Mutating a helical minibinder against acylphosphatase

The target, an acylphosphatase from Bilateria: MLCHFSIPCVSDSMATGSGNVGSKETTNVSFVSCDFEVFGTVQGVFFRKHTQKEATKLNLVGWVKNASSGTVQGHMEGRKDNINKMKTWLRTTGSPKSKITKADFSNEKTITQLNGTSFNVNK

The starting binder, 73 residues long: WRELYSERELERKYERAMRFLEKGDDDARFFKRRIRRYERLIRLYLRKGLSDRELRYYLREYQELIEAVLKSI

Structure prediction before any mutation:
């Protein structure tokens, strides 16, 4: 009988293959900050609500709003791997009835401290 | 893809979805209008006797709109 789910090779030690620059091994990590704008059928389809849910699941902080131009715009901050996952979600997934034609990201920078504690829907 | 619901299951899901939409924002207006439009089309089908293929299409679209609302709760 196999111990299927106790695969101790574990995987965990390999998942952190990103190298630290500067030879420190601290839990003090840097975060990524960026802005986004999503184009397509993205207003009137609960896109902001689903953005908030996904960003919160990914431990991101920031905000999202509908723009008068018809796009969805926002700001997000968090760990780089989760920012990258959120970028993919904003490019490819969105809310159930949304149709995303493109997502643009701008003003990307490294920060040392998050500017907030939650991800909010702004009106 | 999801199989069509029984009539009882669809009615329960519809009522839950519409309750959520009544408390909703500008997003809710889009879904309310479309759900009610398909409800009207299905009623017209039952009166005019559209083909089974057309009925399944309208029921599928109606069900998918309801599920999209439920996923947003």
């Amino acid at each position: 009988m196999l111990c299927h789910f106790s695969i101790p090779c574990v995987s965990d030690s390999m998942a952190t293959g990103s190298g630290n620059v500067g030879s420190k091994e601290t839990t003090n990590v840097s975060f990524v900050s960026c802005d986004f704008e999503v184009f397509g059928t993205v207003q009137g389809v609960f896109f902001r609500k689903h953005t908030q849910k996904e960003a919160t699941k990914l431990n991101l902080v920031g905000w999202v709003k509908n723009a008068s131009s018809g796009t969805v715009q926002g700001h997000m901050e968090g760990r780089k791997d989760n920012i990258n996952k959120m970028k993919t979600w904003l490019r490819t997934t969105g809310s159930p009835k949304s149709k995303i034609t493109k997502a643009d990201f701008s003003n990307e920078k490294t920060i040392t401290q998050l500017n907030g504690t939650s991800f909010n829907v702004n009106k | 893809w999801r199989e069509l619901y029984s009539e009882r299951e669809l009615e329960r899901k519809y009522e839950r979805a519409m309750r959520f939409l009544e408390k909703g924002d500008d997003d809710a207006r889009f879904f309310k209008r479309r759900i009610r439009r398909y409800e009207r089309l299905i009623r017209l089908y039952l009166r005019k006797g559209l083909s089974d293929r057309e009925l399944r299409y309208y029921l599928r679209e109606y069900q998918e709109l309801i599920e999209a609302v439920l996923k947003s709760i």

The site centers on a target loop made of Q43, G44, V45 and F46. It continues into a helix bearing R48, K49, H50 and K53, and includes N66 on a strand and P96 and K97 on another loop. It therefore offers a binder exposed backbone, an aromatic ring and several positive charges.

Every structure and binding outcome here comes from prediction, and none has been measured. Each mutant is made from the best design so far, called the parent, and compared with it. Mutations always refer to the binder.

1. Q: Binder F30, in helix 2, packs on target G44 and V45, while S72, in helix 3, lies against target F46 and hydrogen bonds to H50. What does F30R/S72N do? A: It ranks far worse, and the starting design remains the parent. No reliable pose emerges. Losing the aromatic packing could be responsible, as could crowding at position 72, but this pair cannot separate the two.

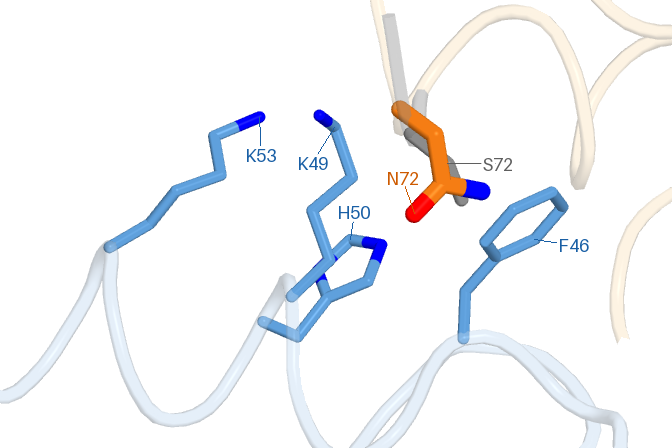
S72N on the earlier design's pose near target F46, K49, H50 and K53, with the old side chain gray, the new one orange and target residues blue. Here and below, any dashes link polar atoms that lie close in one sampled model; the text follows the consensus of the predictions, so the two can differ.

2. Q: K71, near the end of helix 3, rests on target P96 and makes a backbone hydrogen bond to K53. How does K71R, which keeps the charge, fare? A: Computed binding goes down sharply. R71 retains those contacts and adds a backbone hydrogen bond to target H50, but the pose shifts. Binder L10 reaches target F5, and binder E64 loses its salt bridge to target K97. The bulkier guanidinium may favor a different seating, though the contacts do not explain so large a drop.

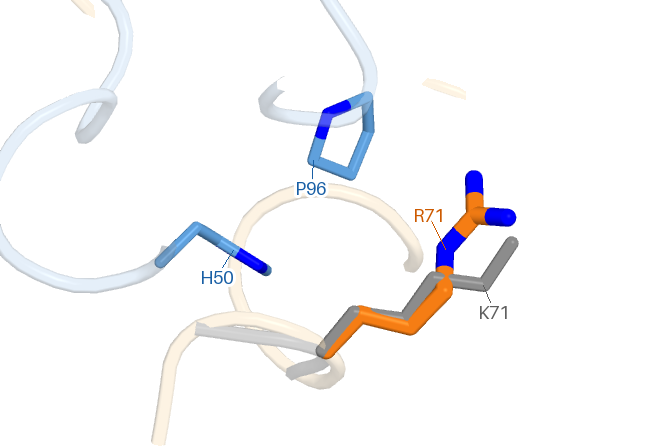
K71R beside target H50 and P96, with the old binder laid onto the new pose.

3. Q: D25, in the loop after helix 1, forms a salt bridge with target R48. What follows from D25W? A: The mutant underperforms in silico by a wide margin and has no dependable pose. Tryptophan removes a negative charge beside a positive patch and puts a large ring into a short loop. Either change could plausibly disrupt the fit.

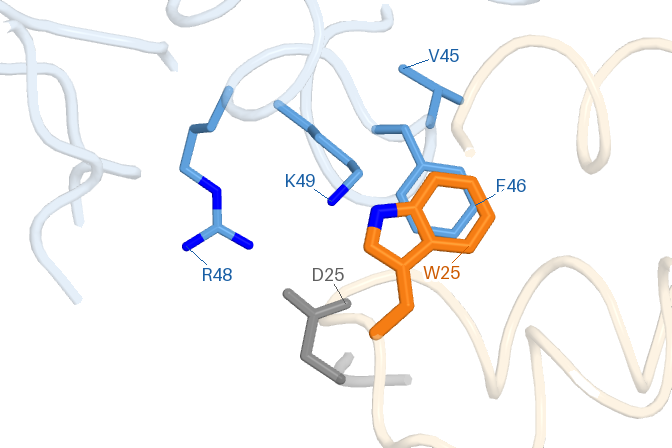
D25W on the earlier design's pose, near target V45, F46, R48 and K49.

4. Q: Binder F30 covers target G44 and V45, and A68, in helix 3, sits against target P96. Where does F30M/A68R land? A: Far behind in the prediction, with its placement on the target uncertain. Arginine needs much more room than alanine and would bring positive charge near target K97. That makes A68R a reasonable suspect, although F30M may contribute.

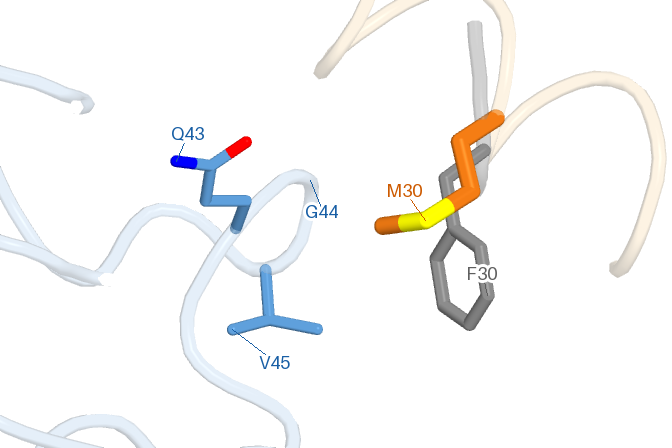
F30M on the earlier design's pose, beside target Q43, G44 and V45.

5. Q: Next to binder F30 and its contacts with target G44 and V45, F31 packs on target V45, F46 and K97. What happens with F30R/F31M? A: This mutant ranks better and becomes the parent. R30 lies along target Q43 and G44, and M31 packs on F46, although binder D27 loses its hydrogen bond to the target V45 backbone. Flexible side chains may fit this loop more easily than adjacent rings do, but neither mutation can be credited alone. Since F30R is tolerated here, suspicion in the first mutant moves toward S72N.

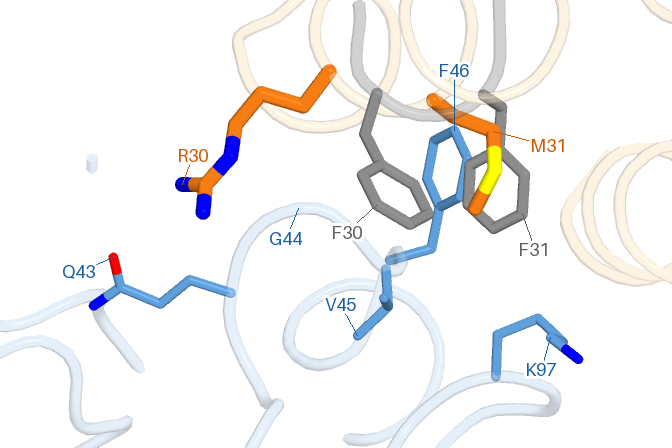
F30R/F31M with target Q43, G44, V45, F46 and K97.

6. Q: D27, in helix 2, hydrogen bonds to the backbone of target G44, packs on G44 and F46, and pairs with R48. What is the effect of D27Q? A: Computed binding falls steeply, and the complex cannot be modelled with confidence. Glutamine can still hydrogen bond, but it is longer and neutral. The likely requirement is a short carboxylate that can reach the loop backbone and the arginine together.

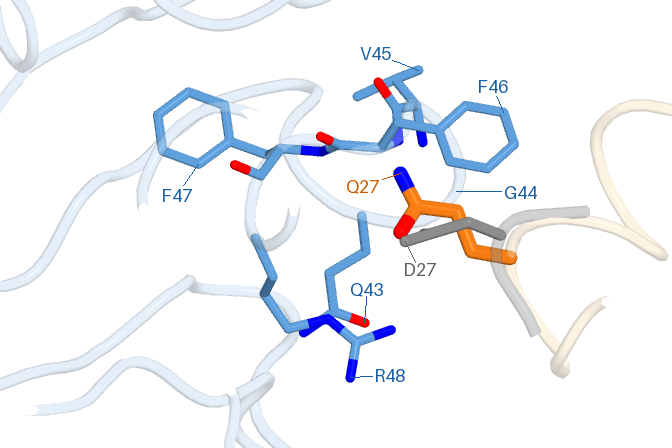
D27Q on the earlier design's pose, against the target stretch from Q43 to R48.

7. Q: E64, in helix 3, makes a salt bridge with target K97. How does the charge reversal E64K compare with the parent? A: It ranks worse. K64 hardly meets target K97, and the pose moves, bringing binder R34 close to that like-charged lysine and binder I42 and L46 onto target F5. Adding positive charge near K97 probably makes the original seating less favorable.

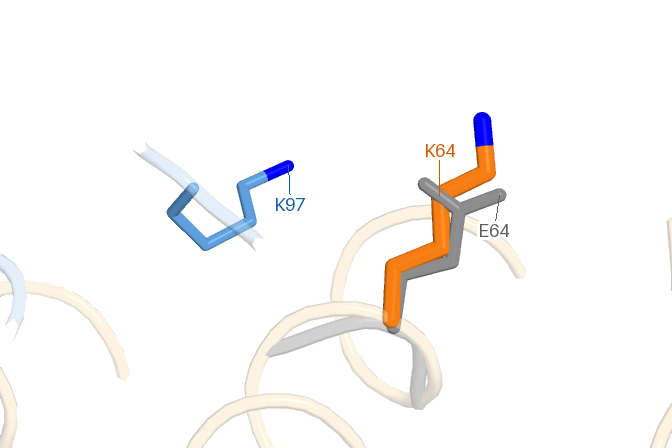
E64K and target K97, with the old binder laid onto the new pose.

8. Q: Binder R30 lies along target Q43 and G44. What comes of shortening it with R30S? A: The mutant outperforms its parent in silico and replaces it, so S30 and M31 are carried forward. S30 packs on target G44 and hydrogen bonds to its backbone. As the pose adjusts, binder D27 regains its bond to the target V45 backbone, and binder D26 forms a salt bridge with target R48. Glycine leaves its backbone accessible, and a small hydroxyl side chain seems to exploit that while letting neighboring residues settle in.

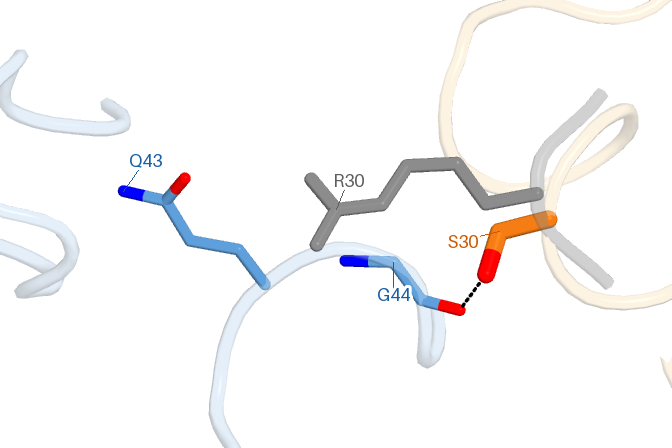
R30S beside target Q43 and G44.

9. Q: Binder S72 touches target F46 and hydrogen bonds to H50. What does S72H make of that position? A: It comes out far behind in the prediction. H72 packs on target F46 and K49, but the bond to H50 is gone, and binder F20 loses contact with target F46. The ring probably takes up too much room in a spot suited to serine, which would also fit the result with S72N.

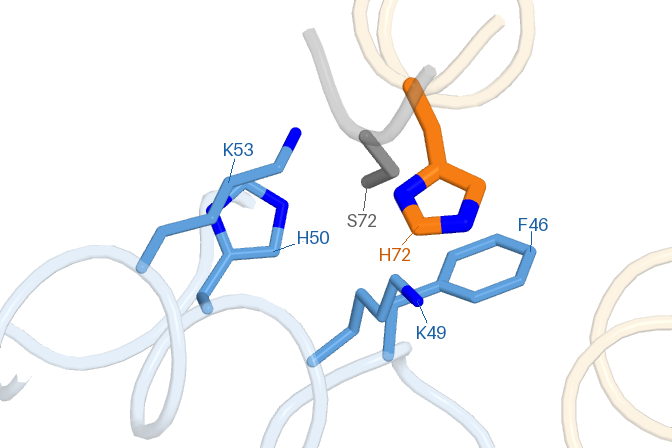
S72H among target F46, K49, H50 and K53.

10. Q: In the current parent, A68 packs on both target P96 and K97. How does A68W do? A: It ranks far worse, and no trustworthy pose is found. Alanine's methyl group lets helix 3 approach the target loop closely. An indole ring probably cannot fit in that gap, echoing the suspicion about A68R.

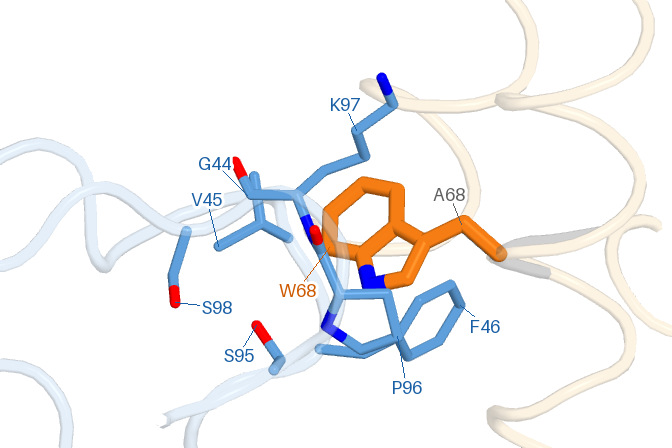
A68W on the earlier design's pose, near target G44 to F46 and S95 to S98.

11. Q: Binder S30 packs on target G44 and hydrogen bonds to its backbone. What is the result of S30G? A: Computed binding goes down. G30 only grazes target G44, and the pose shifts. Small size alone is evidently not enough: serine's hydroxyl probably contributes, and glycine may also loosen helix 2.

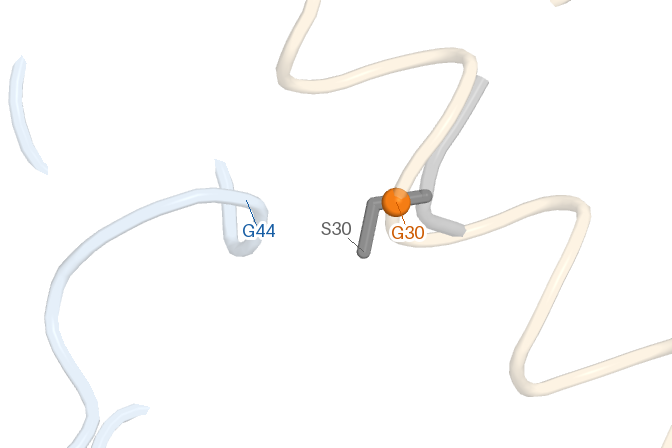
S30G next to target G44.

12. Q: Binder L46, in helix 2, has no lasting contact with the target, while L65, in helix 3, packs on target K97. What does L46R/L65I change? A: The ranking is about level, and the parent is kept. Binder R46 also makes no steady contact, I65 barely reaches target K97, and the pose shifts. Leucine's packing on that lysine appears dispensable, unless the two mutations offset each other.

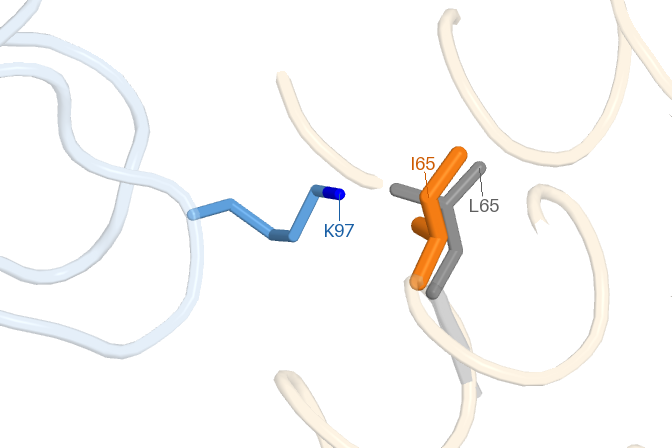
L65I next to target K97.

13. Q: Binder D27 now bonds to the backbone of target G44 and V45, besides packing on G44 and F46 and pairing with R48. How does D27S turn out? A: It underperforms heavily in silico, leaving the pose unresolved. Serine is polar and compact, but it has no charge and less reach. With both a longer and a shorter neutral residue ranking poorly, aspartate's charge and geometry together look important.

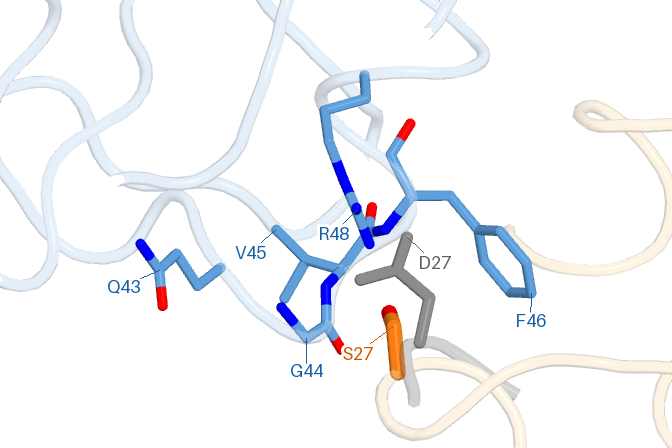
D27S on the earlier design's pose, near target Q43, G44, V45, F46 and R48.

14. Q: Binder A68 sits against target P96 and the positively charged K97. What happens with A68D? A: The prediction puts it far behind. D68 keeps the packing and makes a salt bridge with target K97, while binder F20 gains contact with target K49, so the contacts alone do not account for the loss. Perhaps stripping water from a carboxylate in this tight space costs more than the bridge returns. Aspartate is also a poorer helix former than alanine.

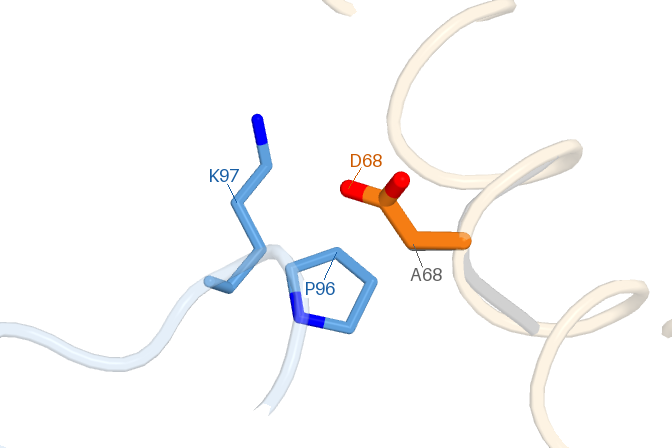
A68D beside target P96 and K97, with the old binder laid onto the new pose.

15. Q: A28, in helix 2, only brushes target F46. What does a ring do there, in A28F? A: Computed binding drops a long way. F28 does pack on target F46, but the pose shifts and binder D27 loses its hydrogen bond to the target V45 backbone. The extra bulk probably pushes helix 2 out of its close fit with the loop.

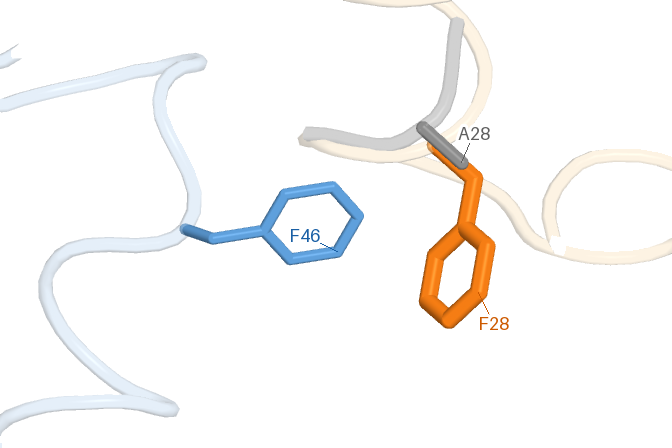
A28F beside target F46.

16. Q: L21, in helix 1, packs on target F46. Where does L21K rank? A: Far worse than the parent, with no convincing placement on the target. Lysine replaces a branched hydrophobic contact with a charged chain, close to a target surface that is already positive. Poorer cover for the ring and charge repulsion are both plausible causes.

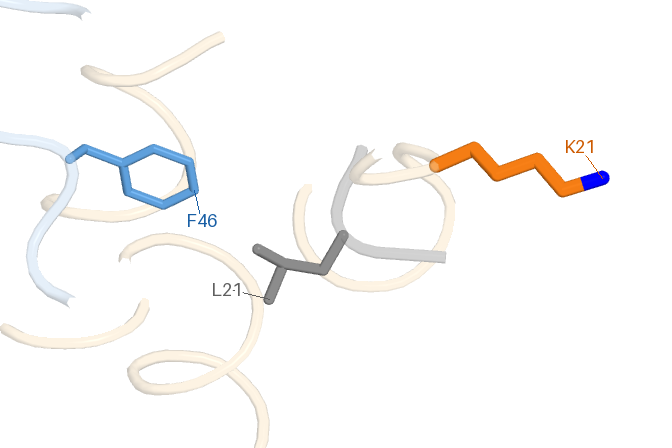
L21K on the earlier design's pose, beside target F46.

17. Q: D26, in helix 2, pairs with target R48, and binder S72 contacts target F46 and H50. What comes of D26E/S72P? A: The mutant underperforms severely in silico and yields no settled pose. Proline removes the hydroxyl and can distort the end of helix 3, while glutamate keeps the charge but moves it outward. Earlier results at position 72 point toward S72P, though D26E is not tested alone.

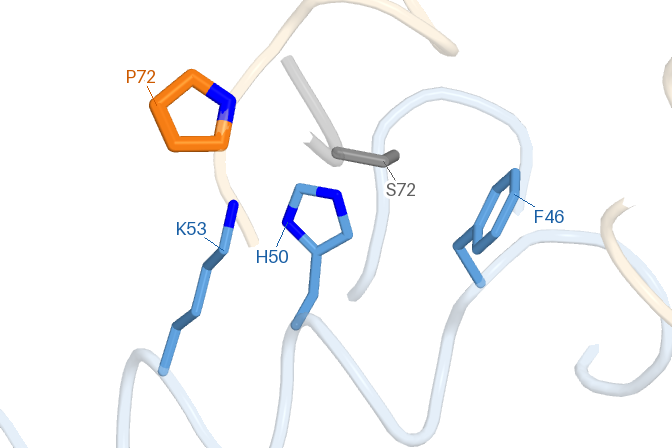
S72P on the earlier design's pose, near target F46, H50 and K53.

18. Q: In this parent, binder D25 makes only glancing contact with target F46 and R48, and L65 packs on target K97. How does D25E/L65K fare? A: It comes out far behind in the prediction, and its pose is unreliable. K65 could repel target K97. Alternatively, aspartate may help shape the binder's loop in a way that neither glutamate nor tryptophan can. The pair leaves this undecided.

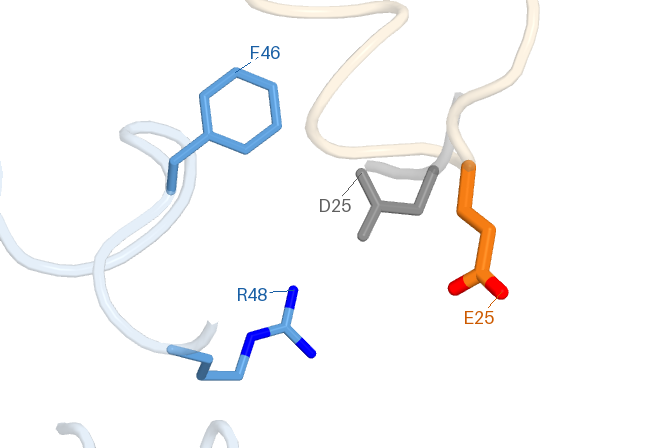
D25E on the earlier design's pose, near target F46 and R48.

19. Q: Binder E64 forms a salt bridge with target K97. What does the neutral amide of E64Q do? A: Computed binding is essentially unchanged, and the parent stays. Q64 scarcely touches target K97, so this bridge seems expendable, perhaps because binder E61 also pairs with that lysine in the parent. Set beside E64K, made on an earlier parent, this suggests that avoiding positive charge here matters more than keeping negative charge.

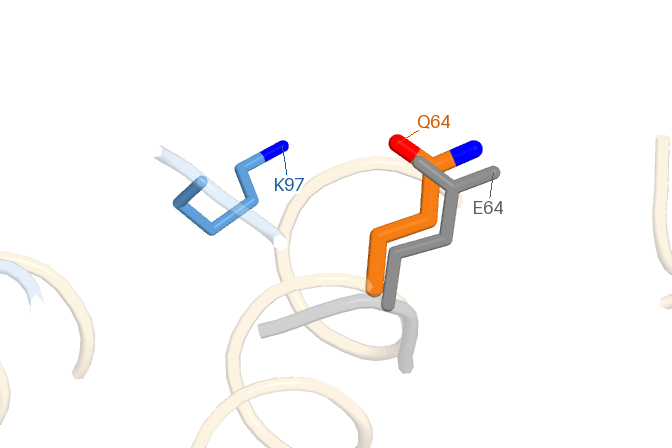
E64Q next to target K97.

The best design overall is mutant 8, which differs from the start by F30S/F31M. It ranks far better than the starting binder, and its interface is predicted with confidence.

Its sequence: WRELYSERELERKYERAMRFLEKGDDDARSMKRRIRRYERLIRLYLRKGLSDRELRYYLREYQELIEAVLKSI

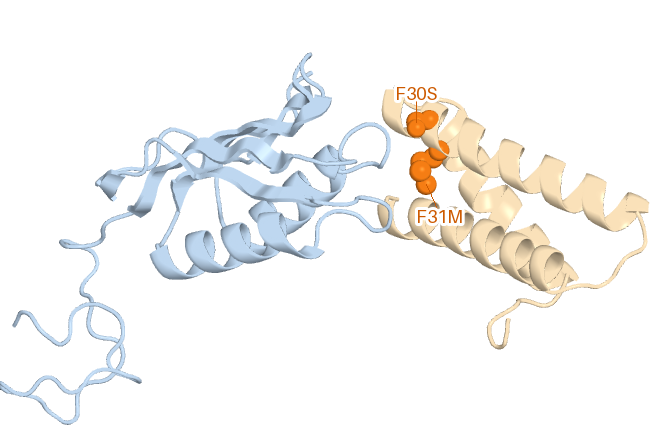
The whole final complex, with the target pale blue, the binder pale orange and the side chains that differ from the start as orange spheres.

What does this target want from a binder? The predictions favor a close fit to the backbone of its G44 and V45. Binder position 27 needs aspartate, which bonds to that backbone and, with D26, engages target R48. Serine is the best residue tried at position 30, where it adds a hydrogen bond to target G44. Around target F46, the favored design places hydrophobic F20, L21 and M31, although methionine's own contribution is never isolated.

Along helix 3, the predictions favor alanine at 68 against target P96 and K97, lysine over arginine at 71, and serine at 72 to bond with target H50. The backbone of binder K71 and I73 holds target K53. Binder E61, E64 and L65 meet target K97 with more latitude, since glutamine at 64 and, in a paired mutant, isoleucine at 65 are tolerated.

The changes to avoid are added bulk at binder positions 28, 68 and 72, a carboxylate at 68, lysine at 21 or 64, tryptophan at 25, and loss of the aspartate at 27. In these predictions, a new salt bridge or ring contact does not make up for disturbing the snug fit around the target's loops.